Designing a minibinder for a pyridoxamine 5'-phosphate oxidase family protein

The target is a pyridoxamine 5'-phosphate oxidase family protein from Actinomycetota.

Target sequence: MLGMMSIAVGLAALAERIDEFGPIAYLVSVSSEGSPHVVSVRTSWEDGRVVVGAGRQTLANAEARPDVTLLWSAPPGSGYCLIVDGTARLLPDAAEPTLGIDPTTGVLHRTPEGDPAEPSCIKLLSPS

Starting binder sequence: DEDEDEDEDEERERLFRRFRRAVRNVFDEALEDGGSEEEVEALLEALLIAMRKQFRNHGRPPPNPTYYVDEFRRLVREYMRRRSQ

Modelled complex:
């Protein structure tokens, strides 16, 4: 009974943290040939997923390897960055190519400027 | 067989060069946005974590960060020097 409720709580916590970190993230993907690709993207949170516009290379990478990673850098005064793994898929009916990224993990990771007495990693969403 | 090892080494070097280029691109964006040295170093660490995940998803061992940490710290110093000019 609790698994679906736990996922919903984890997604709500993740959404709040994403809102605190802001809309700009880095999207990390890998091409079918194994080449890493990193681009900055503007994110929004829609229906339990992260939504981003996607350029040609990002689309090709996500089609071949839908497991992607989003990274929000630490805001000023924060000791943590936010790292979200998720599964990307092309959203239909968008005027421009758009990916929906369903989160599978979400963690806060302590930066070098973070307080060493604080946890090095705080899990917000864990795989089920 | 040494030829098999050379193919793996060559492929690892190609992936490392592409990883290094991706890191440099992120730093160049941070320079344009005026990020502080602390923000850039935090971004480097988070990016290394994210890139290790992506290499693992590709089925290759993640790059050993010790072998290229000096290179990335040199990029941070270069970024800060360019920003102060």
């Amino acid at each position: 009974m609790l698994g679906m409720m736990s996922i919903a709580v984890g997604l709500a916590a993740l959404a709040e943290r994403i809102d605190e970190f802001g809309p700009i993230a880095y999207l990390v993907s890998v091409s079918s040939e194994g080449s890493p690709h990193v681009v900055s993207v503007r994110t929004s949170w829609e229906d339990g997923r992260v939504v981003v516009g996607a350029g040609r290379q990002t689309l090709a990478n996500a089609e071949a390897r839908p497991d992607v990673t989003l990274l929000w850098s630490a805001p000023p005064g924060s000791g943590y960055c936010l790292i979200v793994d998720g599964t990307a898929r092309l959203l239909p009916d968008a005027a421009e190519p758009t990916l929906g990224i369903d989160p599978t993990t979400g963690v806060l990771h302590r930066t070098p400027e973070g307080d060493p007495a604080e946890p090095s990693c705080i899990k917000l969403l864990s795989p089920s | 067989d040494e030829d098999e090892d050379e193919d793996e080494d060559e492929e690892r070097e190609r992936l490392f060069r592409r990883f290094r280029r991706a890191v440099r691109n992120v730093f160049d964006e941070a320079l344009e946005d005026g990020g502080s040295e602390e923000e850039v170093e935090a971004l480097l660490e988070a990016l290394l974590i994210a890139m290790r995940k992506q290499f693992r998803n590709h089925g290759r061992p993640p790059p050993n960060p010790t072998y290229y940490v000096d290179e990335f710290r040199r990029l941070v110093r270069e970024y800060m020097r360019r920003r102060s000019q």

Every structure and binding outcome here is computed rather than measured.

1. Is arginine in place of Lys53, in the binder's second helix, a gain or a loss for predicted binding? Result: Seemingly a gain. Lysine only grazes the target's Thr69 and Asp85, whereas arginine rests against Ile83, forms a salt bridge with Asp85 and hydrogen-bonds to Thr105. Its broad, charged tip probably reaches partners that lysine cannot. Nearby, binder Gln54 gains a hydrogen bond to the backbone of target Asp67. This design becomes the incumbent, the base for further replacements.

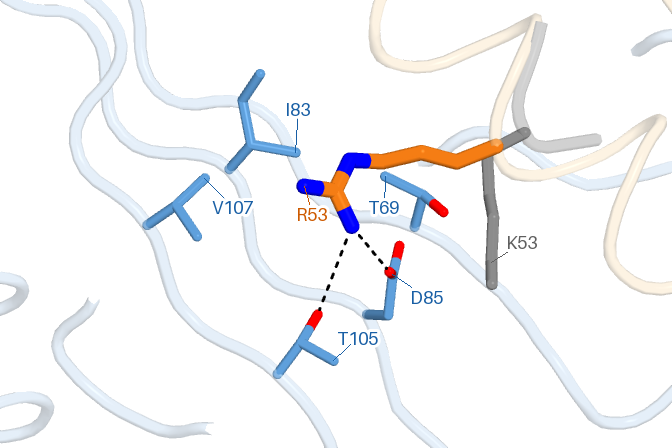
Arginine (orange) in place of Lys53 (gray), with target residues including Ile83, Asp85 and Thr105 in blue. Only one of the repeated predictions is pictured each time, with dashes for its possible hydrogen bonds; a bond that most other predictions lack is treated as absent in the text.

2. What happens to predicted binding with leucine in place of the binder's His58? Result: It likely goes down. This second-helix histidine lies against the target's Val30 and Arg65, and with leucine the binder cannot be placed reliably. A purely hydrophobic side chain may be a poor match for this partly polar spot.

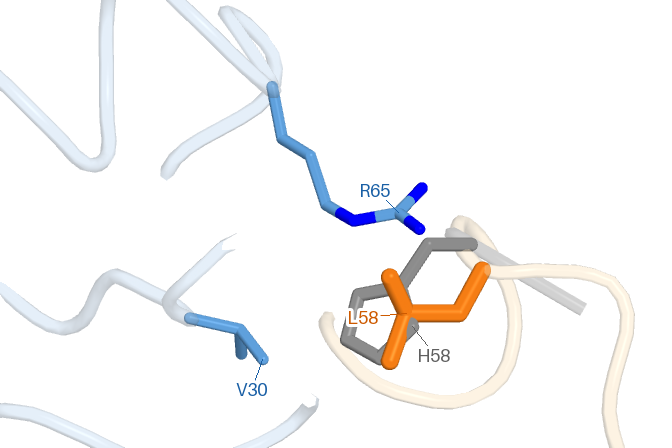
Leucine in place of His58, beside target Val30 and Arg65.

3. Is the design with arginine in place of Glu11, in the binder's first helix, expected to bind worse? Result: Yes, worse. Glu11 has no lasting contact with the target, and the new design has no dependable pose, so contacts do not explain the cost of this charge reversal.

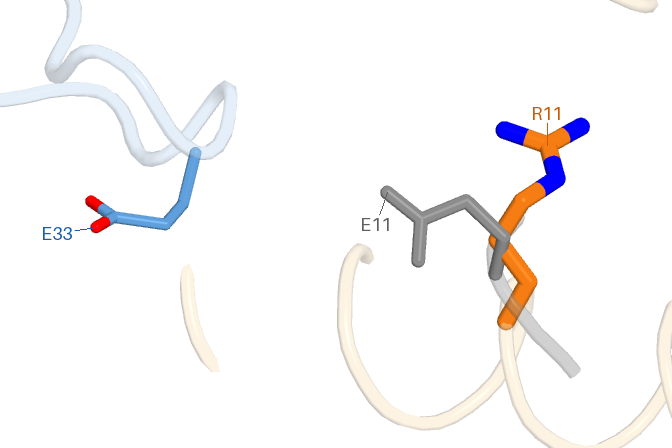
Arginine in place of Glu11, overlaid on the incumbent's pose, with target Glu33.

4. Would you call phenylalanine in place of the binder's Ala46 a gain or a loss? Result: A predicted loss. The small second-helix alanine nestles against the target's Leu71 and Cys81. With phenylalanine the binder's position becomes uncertain, perhaps because a rigid aromatic ring does not fit there.

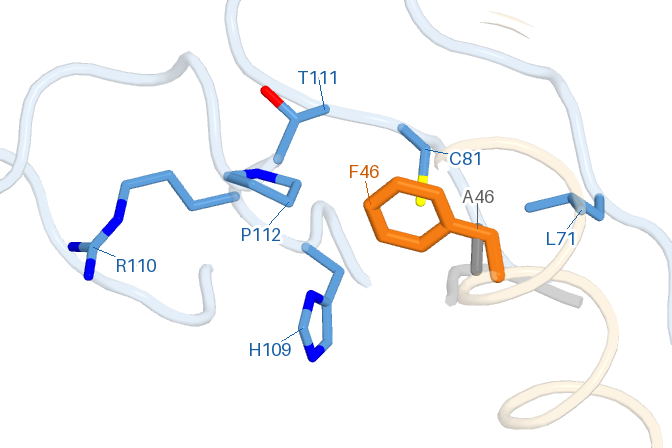
Phenylalanine in place of Ala46, near target Leu71, Cys81 and Thr111.

5. How does modelled binding respond to alanine in place of the binder's Glu11 and proline in place of its Ile49? Result: It likely falls. Ile49 sits against the target's Ile83 and His109, while Glu11 has no steady partner. No convincing complex emerges after the change. Proline could both remove packing and distort the second helix, but neither replacement is tested alone.

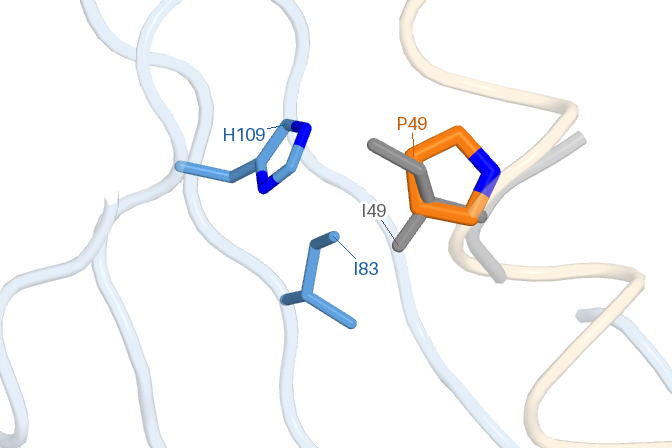
Proline in place of Ile49, with target Ile83 and His109.

6. With isoleucine in place of Ala22 and valine in place of Ala30, is the binder predicted to bind worse? Result: Yes, worse. In the first helix, Ala22 brushes the target's Pro36 and Val38, and Ala30 brushes its Tyr26. The larger pair leaves the pose unresolved. Crowding is one possible cause, and the weaker helix preference of beta-branched residues is another.

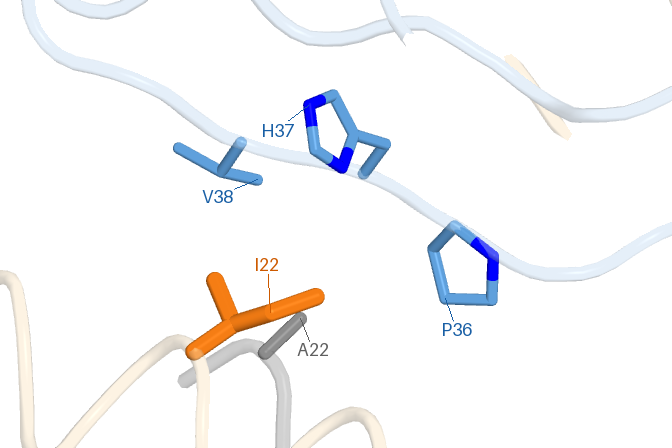
Isoleucine in place of Ala22, near target Pro36, His37 and Val38.

7. Is lysine in place of the binder's Leu47 a gain or a loss for computed binding? Result: Seemingly a large loss. From the second helix, leucine meets the target's hydrophobic Val38 and Leu71, while lysine yields no trustworthy pose. Burying a charge against this greasy surface is probably costly.

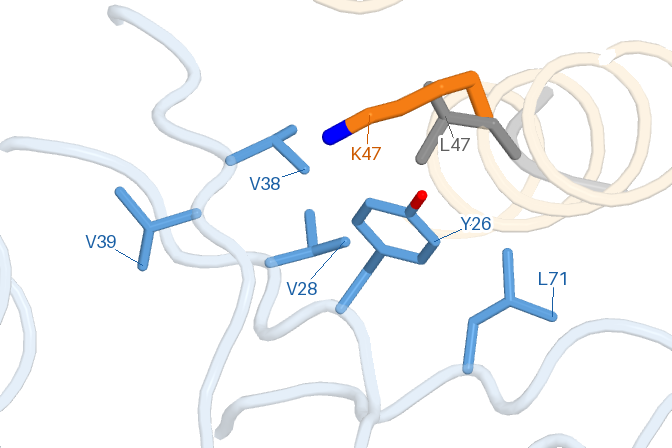
Lysine in place of Leu47, overlaid on the incumbent's pose, with target Tyr26, Val38 and Leu71.

8. What happens with methionine in place of the binder's Leu47? Result: Predicted binding goes down. Although methionine is hydrophobic, the binder again has no clear placement. This suggests that the target's Val38 and Leu71 favor leucine's branched shape as well as its lack of polarity.

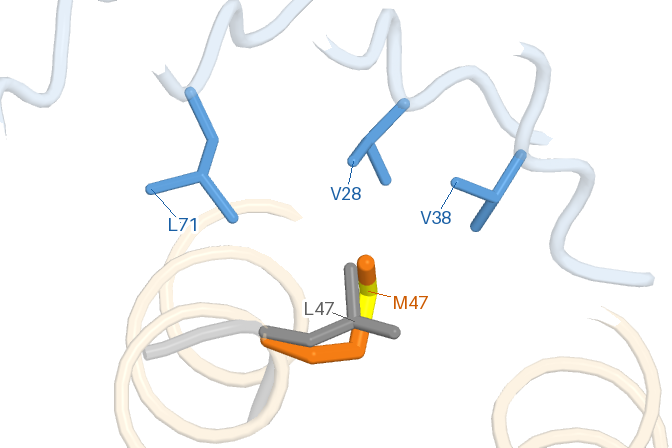
Methionine in place of Leu47, with target Val28, Val38 and Leu71.

9. Is serine in place of the binder's Ala50 expected to weaken binding? Result: Yes, greatly. This second-helix alanine only lightly touches the target's Val28 and Thr69, yet serine leaves no credible pose. Such faint contacts hardly explain so large a loss, though a hydroxyl buried without a partner might.

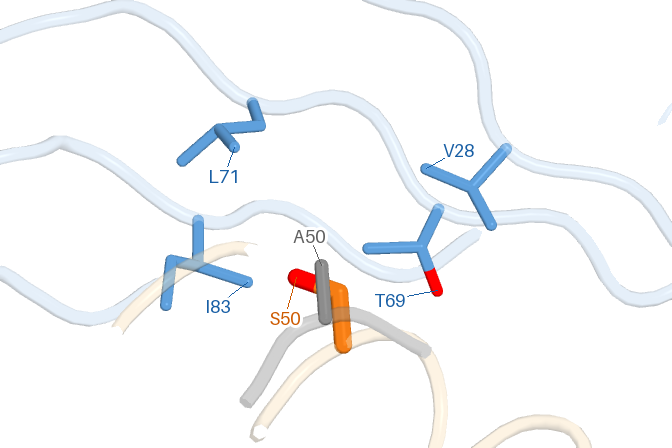
Serine in place of Ala50, among target Val28, Thr69, Leu71 and Ile83.

10. Does the binder gain or lose with glutamate in place of Ala46 and alanine in place of Arg82? Result: It is predicted to gain. Glu46 keeps alanine's contacts with the target's Leu71 and Cys81 and adds hydrogen bonds to Ser73 and the backbone of Ala74. Unlike phenylalanine, it offers a flexible stem and a polar tip. Binder position 82, in the third helix, has no steady target contact before or after, so Glu46 is the more evident explanation, though its effect is not isolated. Both replacements enter the incumbent.

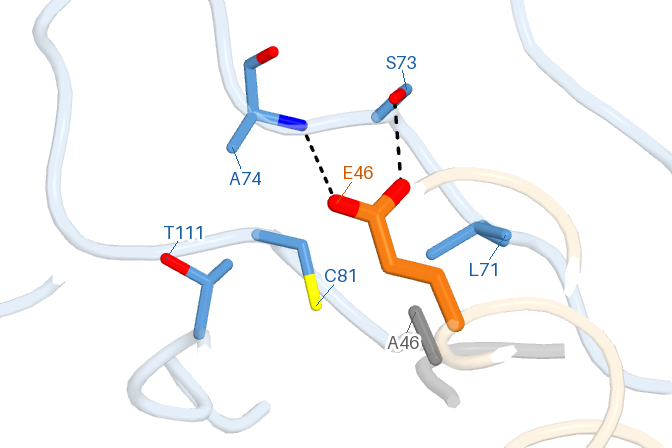
Glutamate in place of Ala46, with target Leu71, Ser73, Ala74 and Cys81.

11. Where does predicted binding go with lysine in place of the binder's Leu15 and leucine in place of its Glu46? Result: Likely down. In the first helix, Lys15 gives up leucine's contacts with the target's Glu33 and Ser35. Leu46 touches the target's Leu71, Cys81 and Thr111 but cannot make glutamate's hydrogen bonds. Either loss could be responsible.

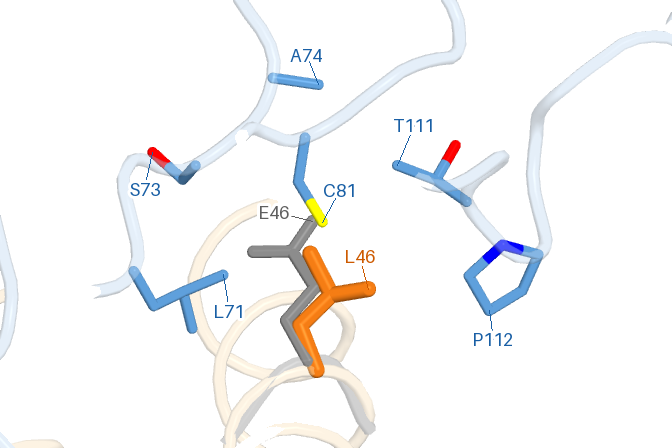
Leucine in place of Glu46, with target Leu71, Ser73, Cys81 and Thr111.

12. With leucine in place of Phe19 and isoleucine in place of Met51, is the binder expected to bind worse? Result: No, better. Both original residues lean on the target's Pro36. Leu19, in the first helix, now only skims it, while Ile51, in the second, meets target Val38 and binder Ala22 settles against Pro36. The pair may let the helices fit this hydrophobic strand more closely. Both are carried forward, their separate contributions unknown.

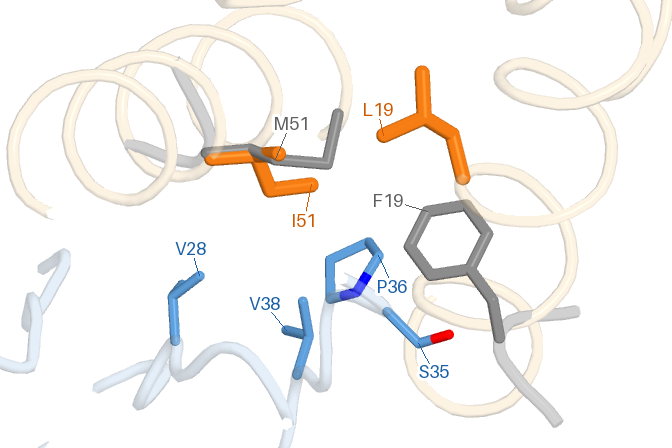
Isoleucine in place of Met51 and leucine in place of Phe19, near target Pro36 and Val38.

13. Is leucine in place of the binder's Arg18, with phenylalanine in place of its Leu47, a gain or a loss? Result: A large predicted loss. Arg18, in the first helix, skirts the target from Glu33 to Pro36, and Leu47 now lies against the target's Tyr26 and Leu71. The new design has no reliable pose. An oversized ring would fit the sensitivity already seen at position 47, but losing Arg18 may also matter.

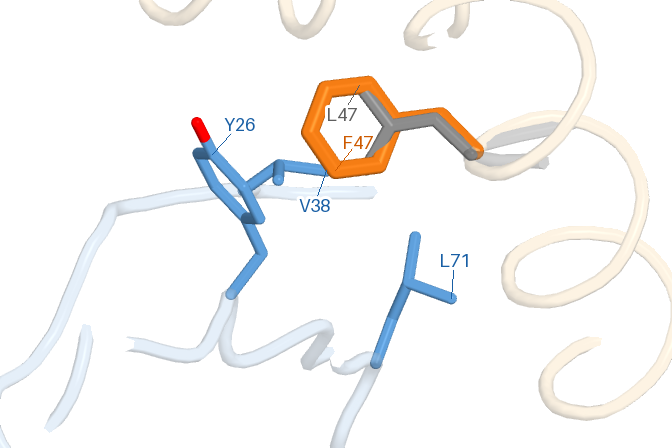
Phenylalanine in place of Leu47, with target Tyr26, Val38 and Leu71.

14. What happens to computed binding with leucine in place of the binder's Gln54? Result: It likely drops. This second-helix glutamine fits against the target's Val28, Val30 and Val68 while hydrogen-bonding to Thr69 and the backbone of Asp67. Leucine keeps much of the packing but loses those bonds, which suggests that the amide matters. A new hydrogen bond from binder Arg18 to target Ser35 apparently does not compensate.

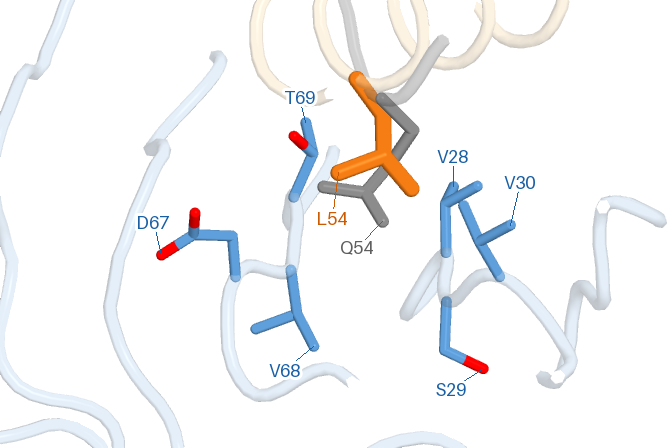
Leucine in place of Gln54, with target Val28, Val30, Asp67 and Thr69.

15. Is the binder predicted to bind worse with asparagine in place of Ile49? Result: Yes, far worse. Isoleucine covers the target's Ile83 and His109, whereas the polar asparagine scarcely reaches His109. Binder Glu46 also trades its hydrogen bond to target Ser73 for one to His109. Hydrophobic bulk at position 49 probably helps seat this stretch of helix.

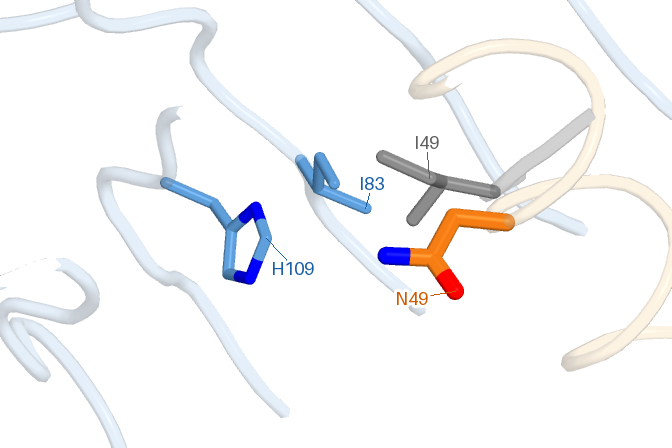
Asparagine in place of Ile49, beside target Ile83 and His109.

16. Would you expect a gain or a loss from valine in place of the binder's Leu47 and glutamate in place of its Phe55? Result: Seemingly a loss in modelled binding. The shorter Val47 contacts the target's Val38 instead of Tyr26 and Leu71. Farther along the helix, Phe55 rests on the target's Val30 and Pro36, but glutamate finds no lasting partner. Reduced hydrophobic packing at either site could account for the decline.

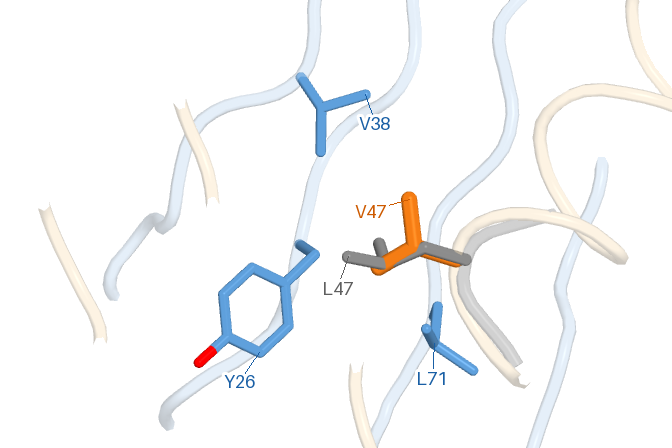
Valine in place of Leu47, with target Tyr26, Val38 and Leu71.

17. What becomes of predicted binding with leucine in place of the binder's Gln54 and tyrosine in place of its Phe55? Result: It likely goes down. Tyr55 stays against the target's Pro36 and hydrogen-bonds to the backbone of Gly34, but leaves Val30. Leu54 again lacks glutamine's hydrogen bonds. Since Leu54 is unfavorable alone, tyrosine evidently fails to rescue it, and tyrosine's own effect remains unknown.

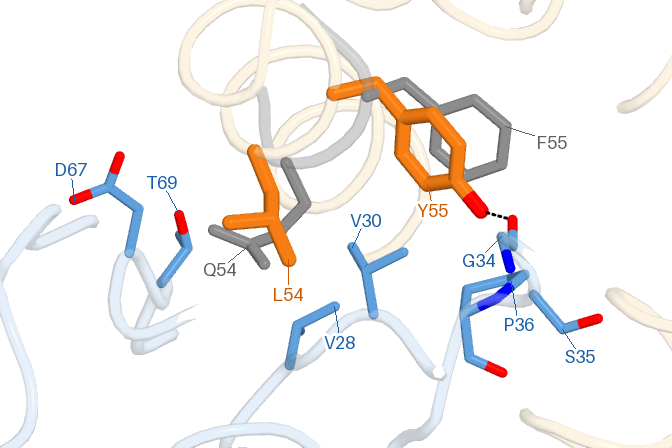
Leucine in place of Gln54 and tyrosine in place of Phe55, near target Val30, Gly34, Pro36 and Thr69.

18. With glutamate in place of Ala50 and tyrosine in place of Gln54, is the binder expected to bind worse? Result: Yes, much worse. Ala50 sits just within reach of the target's Val28, Thr69 and Leu71, and Gln54 bonds to its Asp67 and Thr69. The new design cannot be placed with confidence. A buried charge, added bulk and the missing amide are all plausible causes.

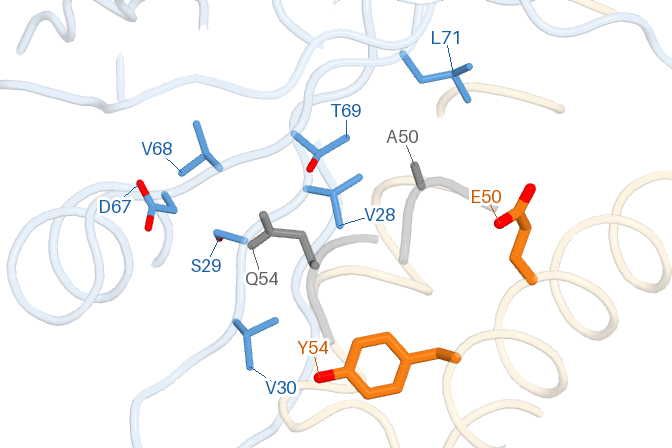
Tyrosine in place of Gln54 and glutamate in place of Ala50, overlaid on the incumbent's pose, with target Val28, Asp67, Thr69 and Leu71.

19. Is glutamate in place of the binder's Asp28 a gain or a loss for predicted binding? Result: Seemingly a gain. Neither residue at this first-helix position holds a steady target contact, and binder Glu29 loses its hydrogen bond to target Ser40, so contacts do not explain the improvement. Glutamate's greater helix preference may contribute. The replacement is kept.

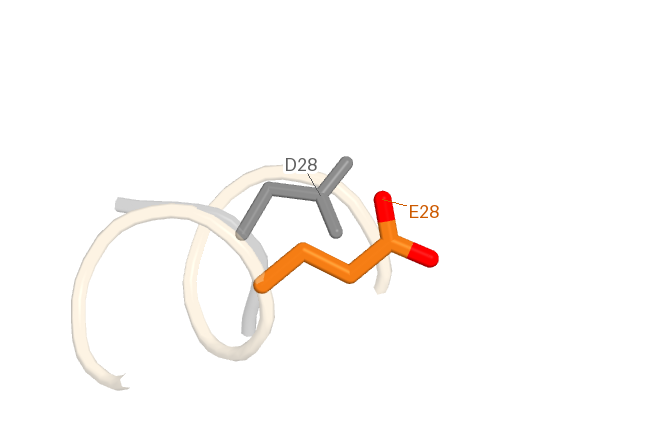
Glutamate in place of Asp28, with no target residue close enough to show.

This incumbent is the best design overall and is predicted to bind far better than the starting one. It carries Leu19, Glu28, Glu46, Ile51, Arg53 and Ala82.

Final binder sequence: DEDEDEDEDEERERLFRRLRRAVRNVFEEALEDGGSEEEVEALLEELLIAIRRQFRNHGRPPPNPTYYVDEFRRLVREYMRARSQ

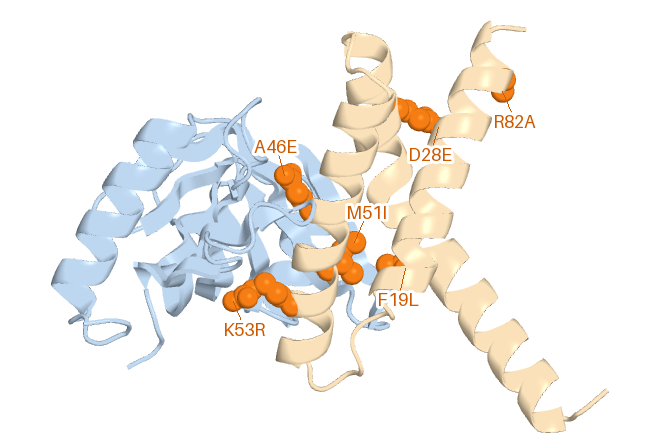
The final complex, with the target pale blue, the binder pale orange and the side chains that differ from the start as orange spheres.

The predictions favor a binder that lays its second helix across the target's strands, with hydrophobic packing in the middle and polar bonds around it. In the middle, they favor leucine at binder position 47, against target Tyr26, Val38 and Leu71, isoleucine at 49, against target Ile83 and His109, and a small alanine at 50. Binder Ala22, Ile51 and Phe55 cover target Pro36, while binder Val26 and Leu43 cover target Tyr26.

Around this core, the predictions favor binder Arg53 reaching target Asp85 and Thr105, binder Gln54 bonding to target Thr69 and the Asp67 backbone, and binder His58 beside target Val30 and Arg65. Binder Asn57 also bonds to target Asp85. Glutamate at 46 appears to suit target Ser73 and Ala74, although it, like Ile51, arrives only as half of a pair.

The predictions argue against charge or altered shape at binder position 47, polar side chains at 49 and 50, phenylalanine at 46, and leucine at 54 or 58, where hydrophobic packing alone seems a poor substitute for a polar side chain.